User: The target is a GCN5-related N-acetyltransferase from Sphaerobacter, possibly just one domain of it.

Target sequence: MSSTDTGIAVAHEVIERHSFALLEATRIYHTVWPDPNTRYVDVVAMLNRHAGYPGFAGLLARESTGRAVAMAYGHTTCPGQWWHDRVEPELPPESAGWLDDCFVLVELAVLPEYRRRGIARGLLERLLRSRTEARAALSTQEDNEPALALYAALGWRPIAGPMRFAPAGTPFVILGRELQGSW

Starting 70-residue minibinder: MKEVIKLFKRLYRLYKRIKKLKKEENPDEEELERAKDEFDETLEKIAQYYDKDPKLFFKQVEKLNSIMRQ

Computed backbone of the complex, before any changes:
Amino acid sequence: MSSTDTGIAVAHEVIERHSFALLEATRIYHTVWPDPNTRYVDVVAMLNRHAGYPGFAGLLARESTGRAVAMAYGHTTCPGQWWHDRVEPELPPESAGWLDDCFVLVELAVLPEYRRRGIARGLLERLLRSRTEARAALSTQEDNEPALALYAALGWRPIAGPMRFAPAGTPFVILGRELQGSW
Amino acid sequence: MKEVIKLFKRLYRLYKRIKKLKKEENPDEEELERAKDEFDETLEKIAQYYDKDPKLFFKQVEKLNSIMRQ
């Protein structure tokens, strides 16, 4: 099946460290998540660091003129990584061990004018199809209804939370999905 | 403006150098690591120009991608 069944054709391109694709991913991130306290140089450093983690995988989506309009990436989550170490203690007994052999989806971003066209779904499905880990996980703000609806439609379910990453921060839910045998 | 264009051209040359070295059977590992470090440094400088003038950065990235895809 192609990624064009929802009315817009996009092509997927692998994001490699030390490539122009990584630079374009940083632009999309910074556009989608504007924060006056975050400089673009900080975004570049962050994605560069993530691209160096074991099991890193990322995809750009380009529309027909070649413009990059969306991106997604993640990596194998491991003890010692900030996200892993904050989330693992919050797993209830029924989710114990979820982060063993697990791909964490770190970012999924679509430029505003390209949303609701199946691009996010296509990126996520293609990205996860490439993974050999048994499970995937992500965190998202509990009030992010569009993201929650997307993930539920794609078979993700709550595995922990709500939890806060910062003492006064917005609560996040932790979602998980089994990867093997579901494609 | 001219300085930003020079940085993008340097990034492109470094990208090509890294790809060439990775394809070699016995690459000079010191040269590869230097090229990767220089790529990251060049990328940081480009990002600093974005922080000063976001419209210019956006325009240059789209232009370079159009040229590189031909």

What is the site like?

Reply: The target's helices present Phe20, Leu23, Tyr40, Val41 and Val44, bordered by loop residues His18, Ser19 and Arg39 and strand residues Glu13 and Arg62. All structures and binding effects here are computed, not measured. Each variant is compared with the parent sequence, the best design so far.

User: Binder Glu62, in helix 3, forms a salt bridge with target Arg67. What does p.Glu62Trp do?

Reply: It scores below the parent sequence. Tryptophan lies against Arg67, but packing probably cannot replace the charge pairing.

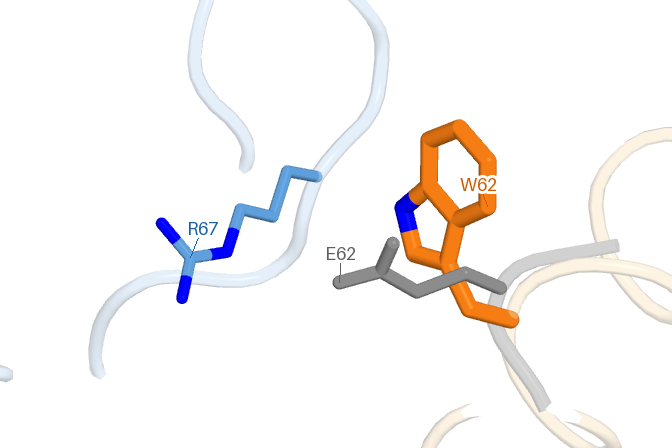
The p.Glu62Trp change beside target Arg67, with the old side chain gray, the new one orange and target residues blue. Here and below, any dashes link polar atoms that lie close in one sampled model; the text follows the consensus of the predictions, so the two can differ.

User: Binder Ala47, in helix 2, touches target Tyr40, Val41 and Val44. What about p.Ala47Phe?

Reply: The modelled interaction is about unchanged, so the parent sequence stays. Phenylalanine meets the same residues. Gains elsewhere may offset losses, including binder Asp40's salt bridge to target Arg17.

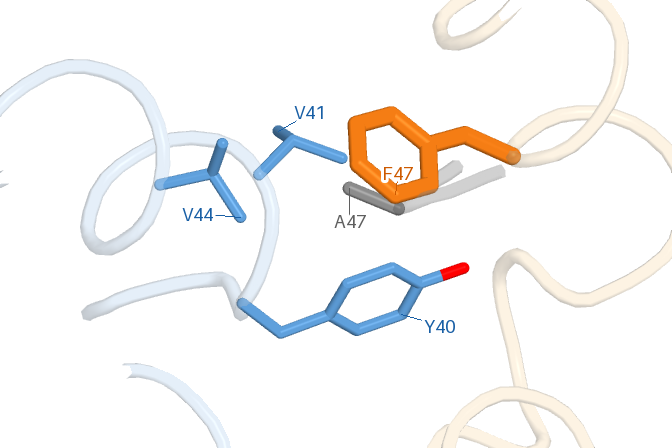
The p.Ala47Phe change with target Tyr40, Val41 and Val44.

User: In helix 3, binder Phe57 rests on target Leu23 and Tyr40. How does p.Phe57Arg fare?

Reply: The calculation disfavors it and finds no reliable placement. A charged side chain probably suits this hydrophobic patch poorly.

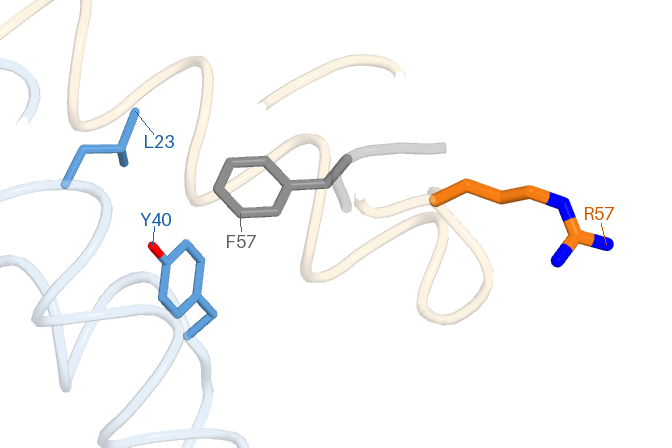
The p.Phe57Arg variant overlaid on the earlier pose, with target Leu23 and Tyr40.

User: Binder Leu64, also in helix 3, contacts target Phe20. And p.Leu64Tyr?

Reply: The modelled interaction gets stronger, and this becomes the parent sequence. Tyrosine keeps the contact, and binder Phe8 now reaches Phe20 too. A fuller aromatic enclosure may outweigh the contacts binder Asp51 loses with target Arg39 and Tyr40.

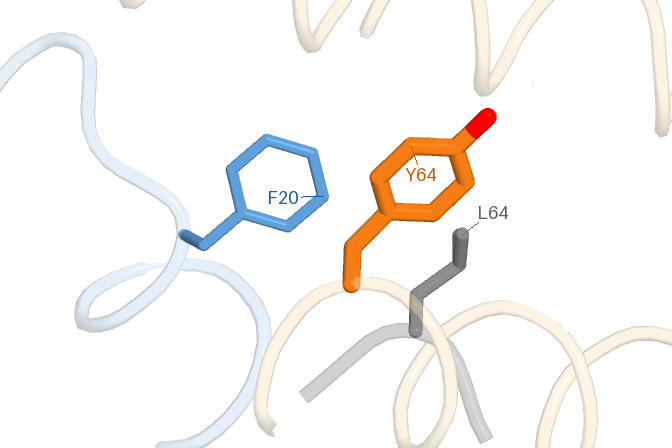
The p.Leu64Tyr change beside target Phe20.

User: Near the end of helix 3, binder Arg69 now forms a salt bridge with target Glu13 and lies against the like-charged target Arg62. What happens with p.Arg69Leu?

Reply: It scores far below the parent sequence. Leucine makes no lasting target contact, suggesting that the salt bridge is worth more than relief from repulsion.

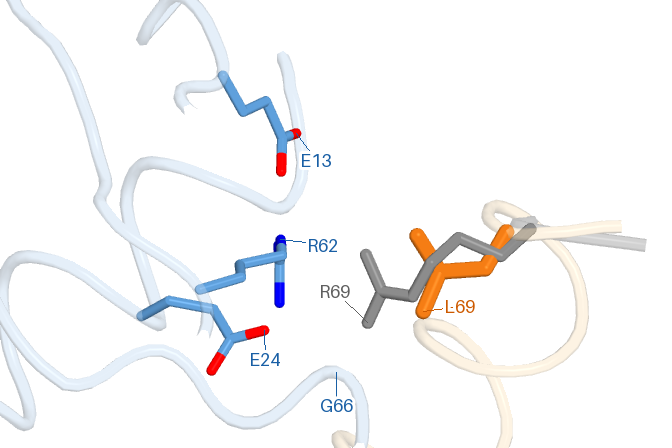
The p.Arg69Leu change with target Glu13, Glu24, Arg62 and Gly66.

User: Binder Phe39, in helix 2, covers target His18 and Ser19. What about p.Phe39Met?

Reply: The modelled interaction gets much weaker. Methionine keeps His18 but misses Ser19, and binder Ile18 loses target His18. A flexible chain may cover this loop less well than a flat ring.

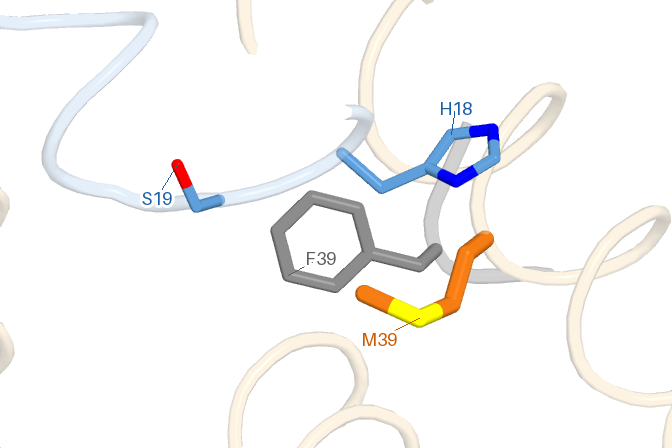
The p.Phe39Met change with target His18 and Ser19.

User: What if p.Arg69Glu reverses the binder's charge beside target Glu13 and Arg62?

Reply: The calculation strongly disfavors it. Glutamate pairs with Arg62, but the bridge to Glu13 is gone, and that nearby acid may repel it.

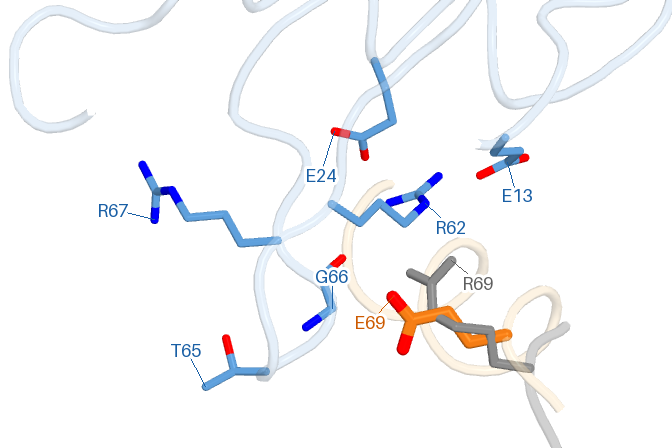
The p.Arg69Glu change with target Glu13, Glu24, Arg62 and their neighbors.

User: And p.Arg69Phe, replacing that same partner of target Glu13 with a ring?

Reply: This variant scores below the parent sequence, though by less than leucine or glutamate. The ring leans on Glu13, perhaps retaining some useful contact without the charge pairing.

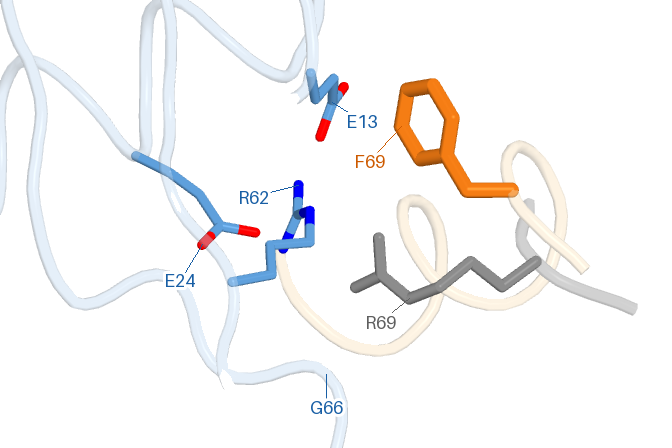
The p.Arg69Phe change with target Glu13, Glu24, Arg62 and Gly66.

User: Binder Ala47 still faces target Tyr40, Val41 and Val44. What does p.Ala47His do?

Reply: The modelled interaction becomes much weaker. Histidine keeps those neighbors and adds target Leu23, while binder Asp40 loses its hydrogen bond to target Asn48 and binder Arg69 its salt bridge. Since phenylalanine is tolerated, bulk alone seems an unlikely cause; a rigid polar ring may fit badly.

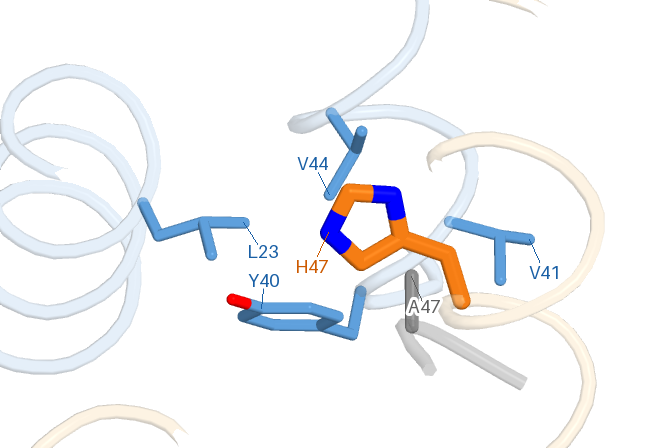
The p.Ala47His change with target Leu23, Tyr40, Val41 and Val44.

User: Binder Met68, in helix 3, touches target Phe20. How about p.Met68Phe?

Reply: It scores far below the parent sequence. Phenylalanine still touches Phe20, so the contacts do not explain the drop.

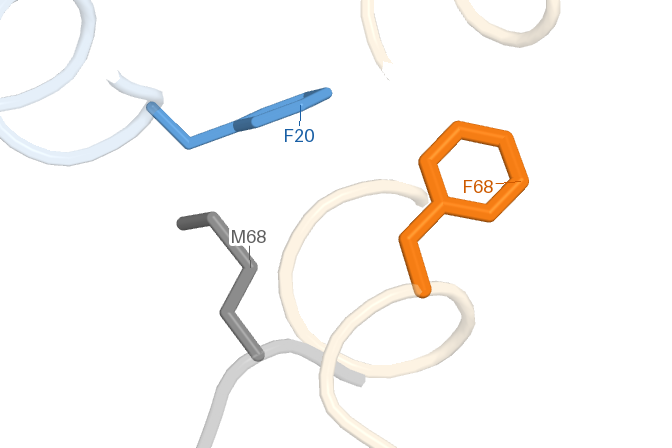
The p.Met68Phe change beside target Phe20, with the old binder overlaid on the new pose.

User: Binder Phe8 meets target Phe20 from helix 1. What comes of p.Phe8Tyr?

Reply: It is strongly disfavored by the calculation. The Phe20 contact persists, and binder Asp51 even regains target Arg39 and Tyr40. The contacts offer no explanation, though burying a hydroxyl could be costly.

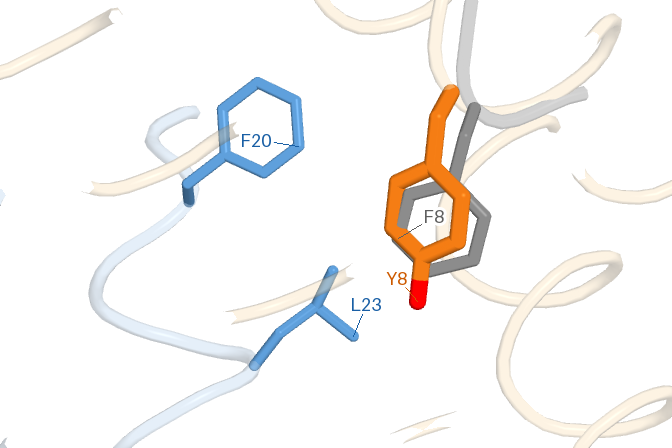
The p.Phe8Tyr change with target Phe20 and Leu23.

User: Back at binder Phe39, over target His18 and Ser19, what about p.Phe39Trp?

Reply: It scores about level with the parent sequence and is not carried forward. Tryptophan keeps both contacts, supporting the idea that this loop suits an aromatic face.

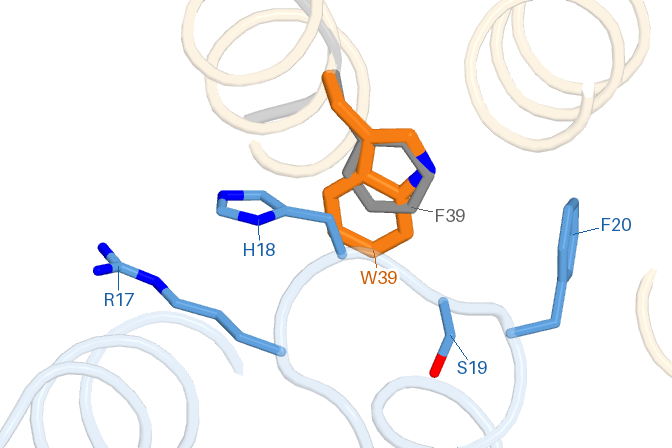
The p.Phe39Trp change with target Arg17, His18, Ser19 and Phe20.

User: How does p.Arg69Tyr compare with the binder's arginine, which pairs with target Glu13?

Reply: The modelled interaction gets weaker. Tyrosine only grazes Glu13, and its hydroxyl apparently cannot stand in for a positive charge.

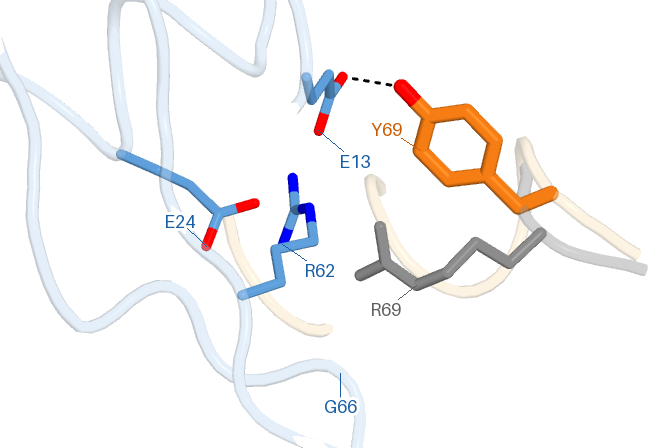
The p.Arg69Tyr change with target Glu13, Glu24, Arg62 and Gly66.

User: Binder Val61, within helix 3, sits against target Leu23 and Glu24. What does p.Val61Pro do?

Reply: It scores far below the parent sequence. The binder shifts, proline meets target His30 instead, and binder Tyr64 leaves target Phe20. Proline lacks a backbone amide hydrogen and probably distorts the helix.

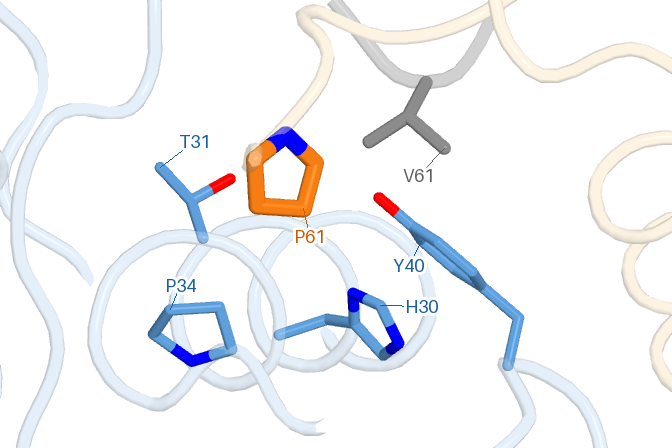
The p.Val61Pro change with target His30, Thr31, Pro34 and Tyr40, the old binder overlaid on the new pose.

User: And p.Phe8Leu, at the binder ring that touches target Phe20?

Reply: The calculation strongly disfavors it, and the binder's placement becomes uncertain. Taken with the tyrosine result, this suggests a need for both phenylalanine's shape and its nonpolar character.

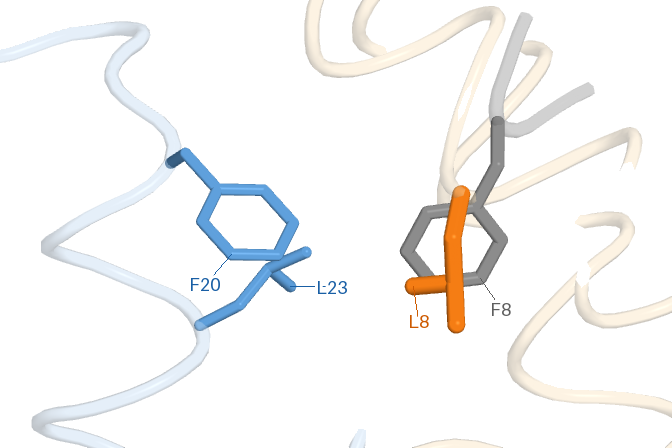
The p.Phe8Leu change with target Phe20 and Leu23.

User: Binder Tyr50, in helix 2, lies against target His30 and Tyr40. What about p.Tyr50Thr?

Reply: The calculation favors it, making it the parent sequence. Threonine gives up His30 but hydrogen-bonds to Tyr40. Binder Asp51 gains a salt bridge to target Arg39, while binder Pro54 and Phe58 reach target Tyr40 and Thr26, respectively. The smaller side chain may let this region settle better, despite some lost contacts along helix 2.

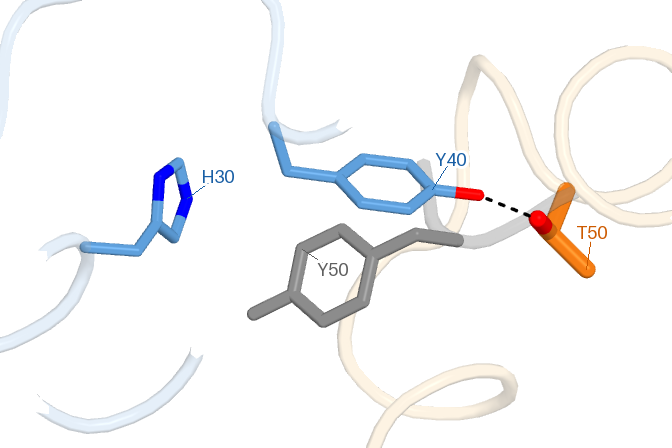
The p.Tyr50Thr change with target His30 and Tyr40.

User: Binder Ala47 now touches only target Val41. How does p.Ala47Gln fare?

Reply: It scores above the parent sequence and replaces it. Glutamine reaches target Tyr40 as well as Val41, although binder Leu43 loses target Val44. Its flexibility may allow a fit that the rings cannot achieve, but those variants lack binder Thr50, so the comparison is imperfect.

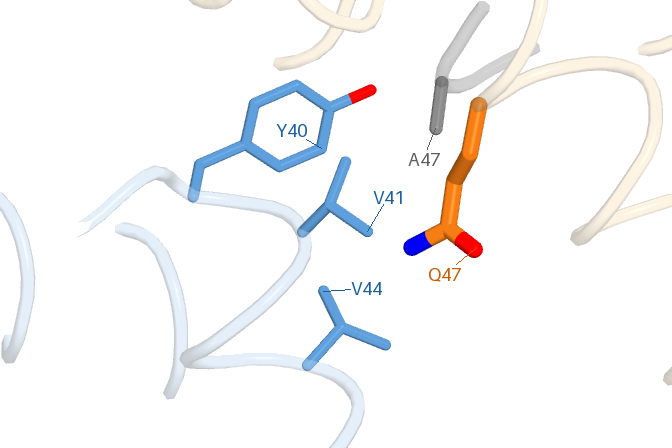
The p.Ala47Gln change with target Tyr40, Val41 and Val44.

User: Binder Phe57 still rests on target Leu23 and Tyr40. What happens with p.Phe57Trp?

Reply: The modelled interaction gets much weaker, with no dependable binding arrangement. Tryptophan may be too bulky; alongside the arginine result, that suggests a snug nonpolar space.

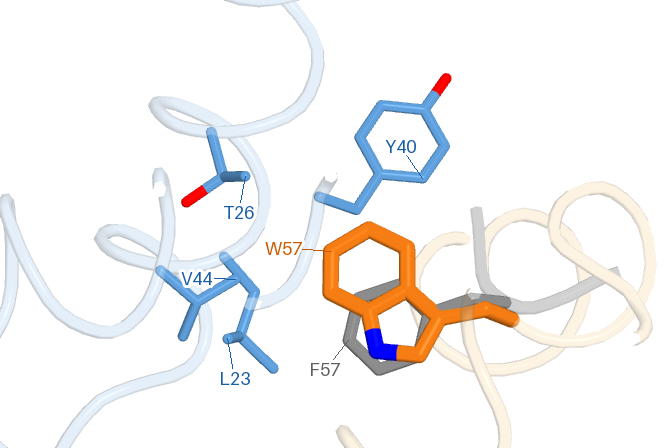
The p.Phe57Trp change with target Leu23, Thr26, Tyr40 and Val44.

User: Which design is best overall?

Reply: The one carrying p.Leu64Tyr, p.Tyr50Thr and p.Ala47Gln. It scores far above the start, and its interface is predicted with confidence.

Its sequence: MKEVIKLFKRLYRLYKRIKKLKKEENPDEEELERAKDEFDETLEKIQQYTDKDPKLFFKQVEKYNSIMRQ

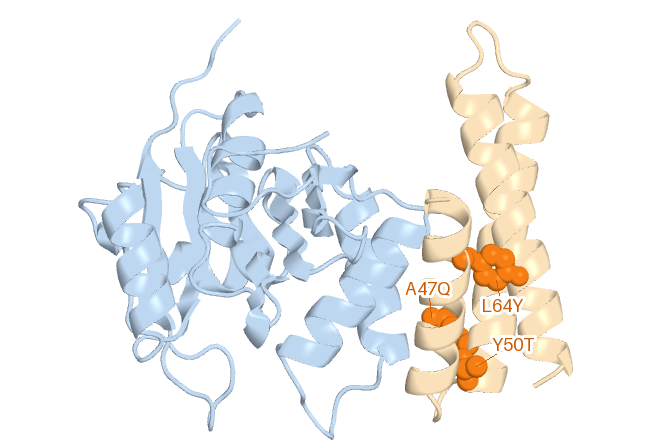
The whole final complex, with the target pale blue, the binder pale orange and the changed side chains as orange spheres.

User: What does this target want from a binder?

Reply: The predictions favor enclosing target Phe20 with binder Phe8, Tyr64 and flexible Met68, joined by the untested Leu11, Tyr12 and Tyr15. Target Leu23 suits binder Phe57 and Val61 on an intact helix, while the target's His18–Ser19 loop prefers phenylalanine or tryptophan at binder position 39.

Around target Tyr40, the predictions favor a small hydrogen-bonding threonine at binder position 50 and a flexible glutamine at 47. At the edge, they favor binder Arg69 facing target Glu13. They also prefer binder Glu62 to tryptophan, although its salt bridge is absent from the final model.

The binder changes to avoid, by these calculations, are proline within helix 3, histidine at 47, methionine at 39, loss of the positive charge at 69, and even similar-looking replacements at 8, 57 and 68.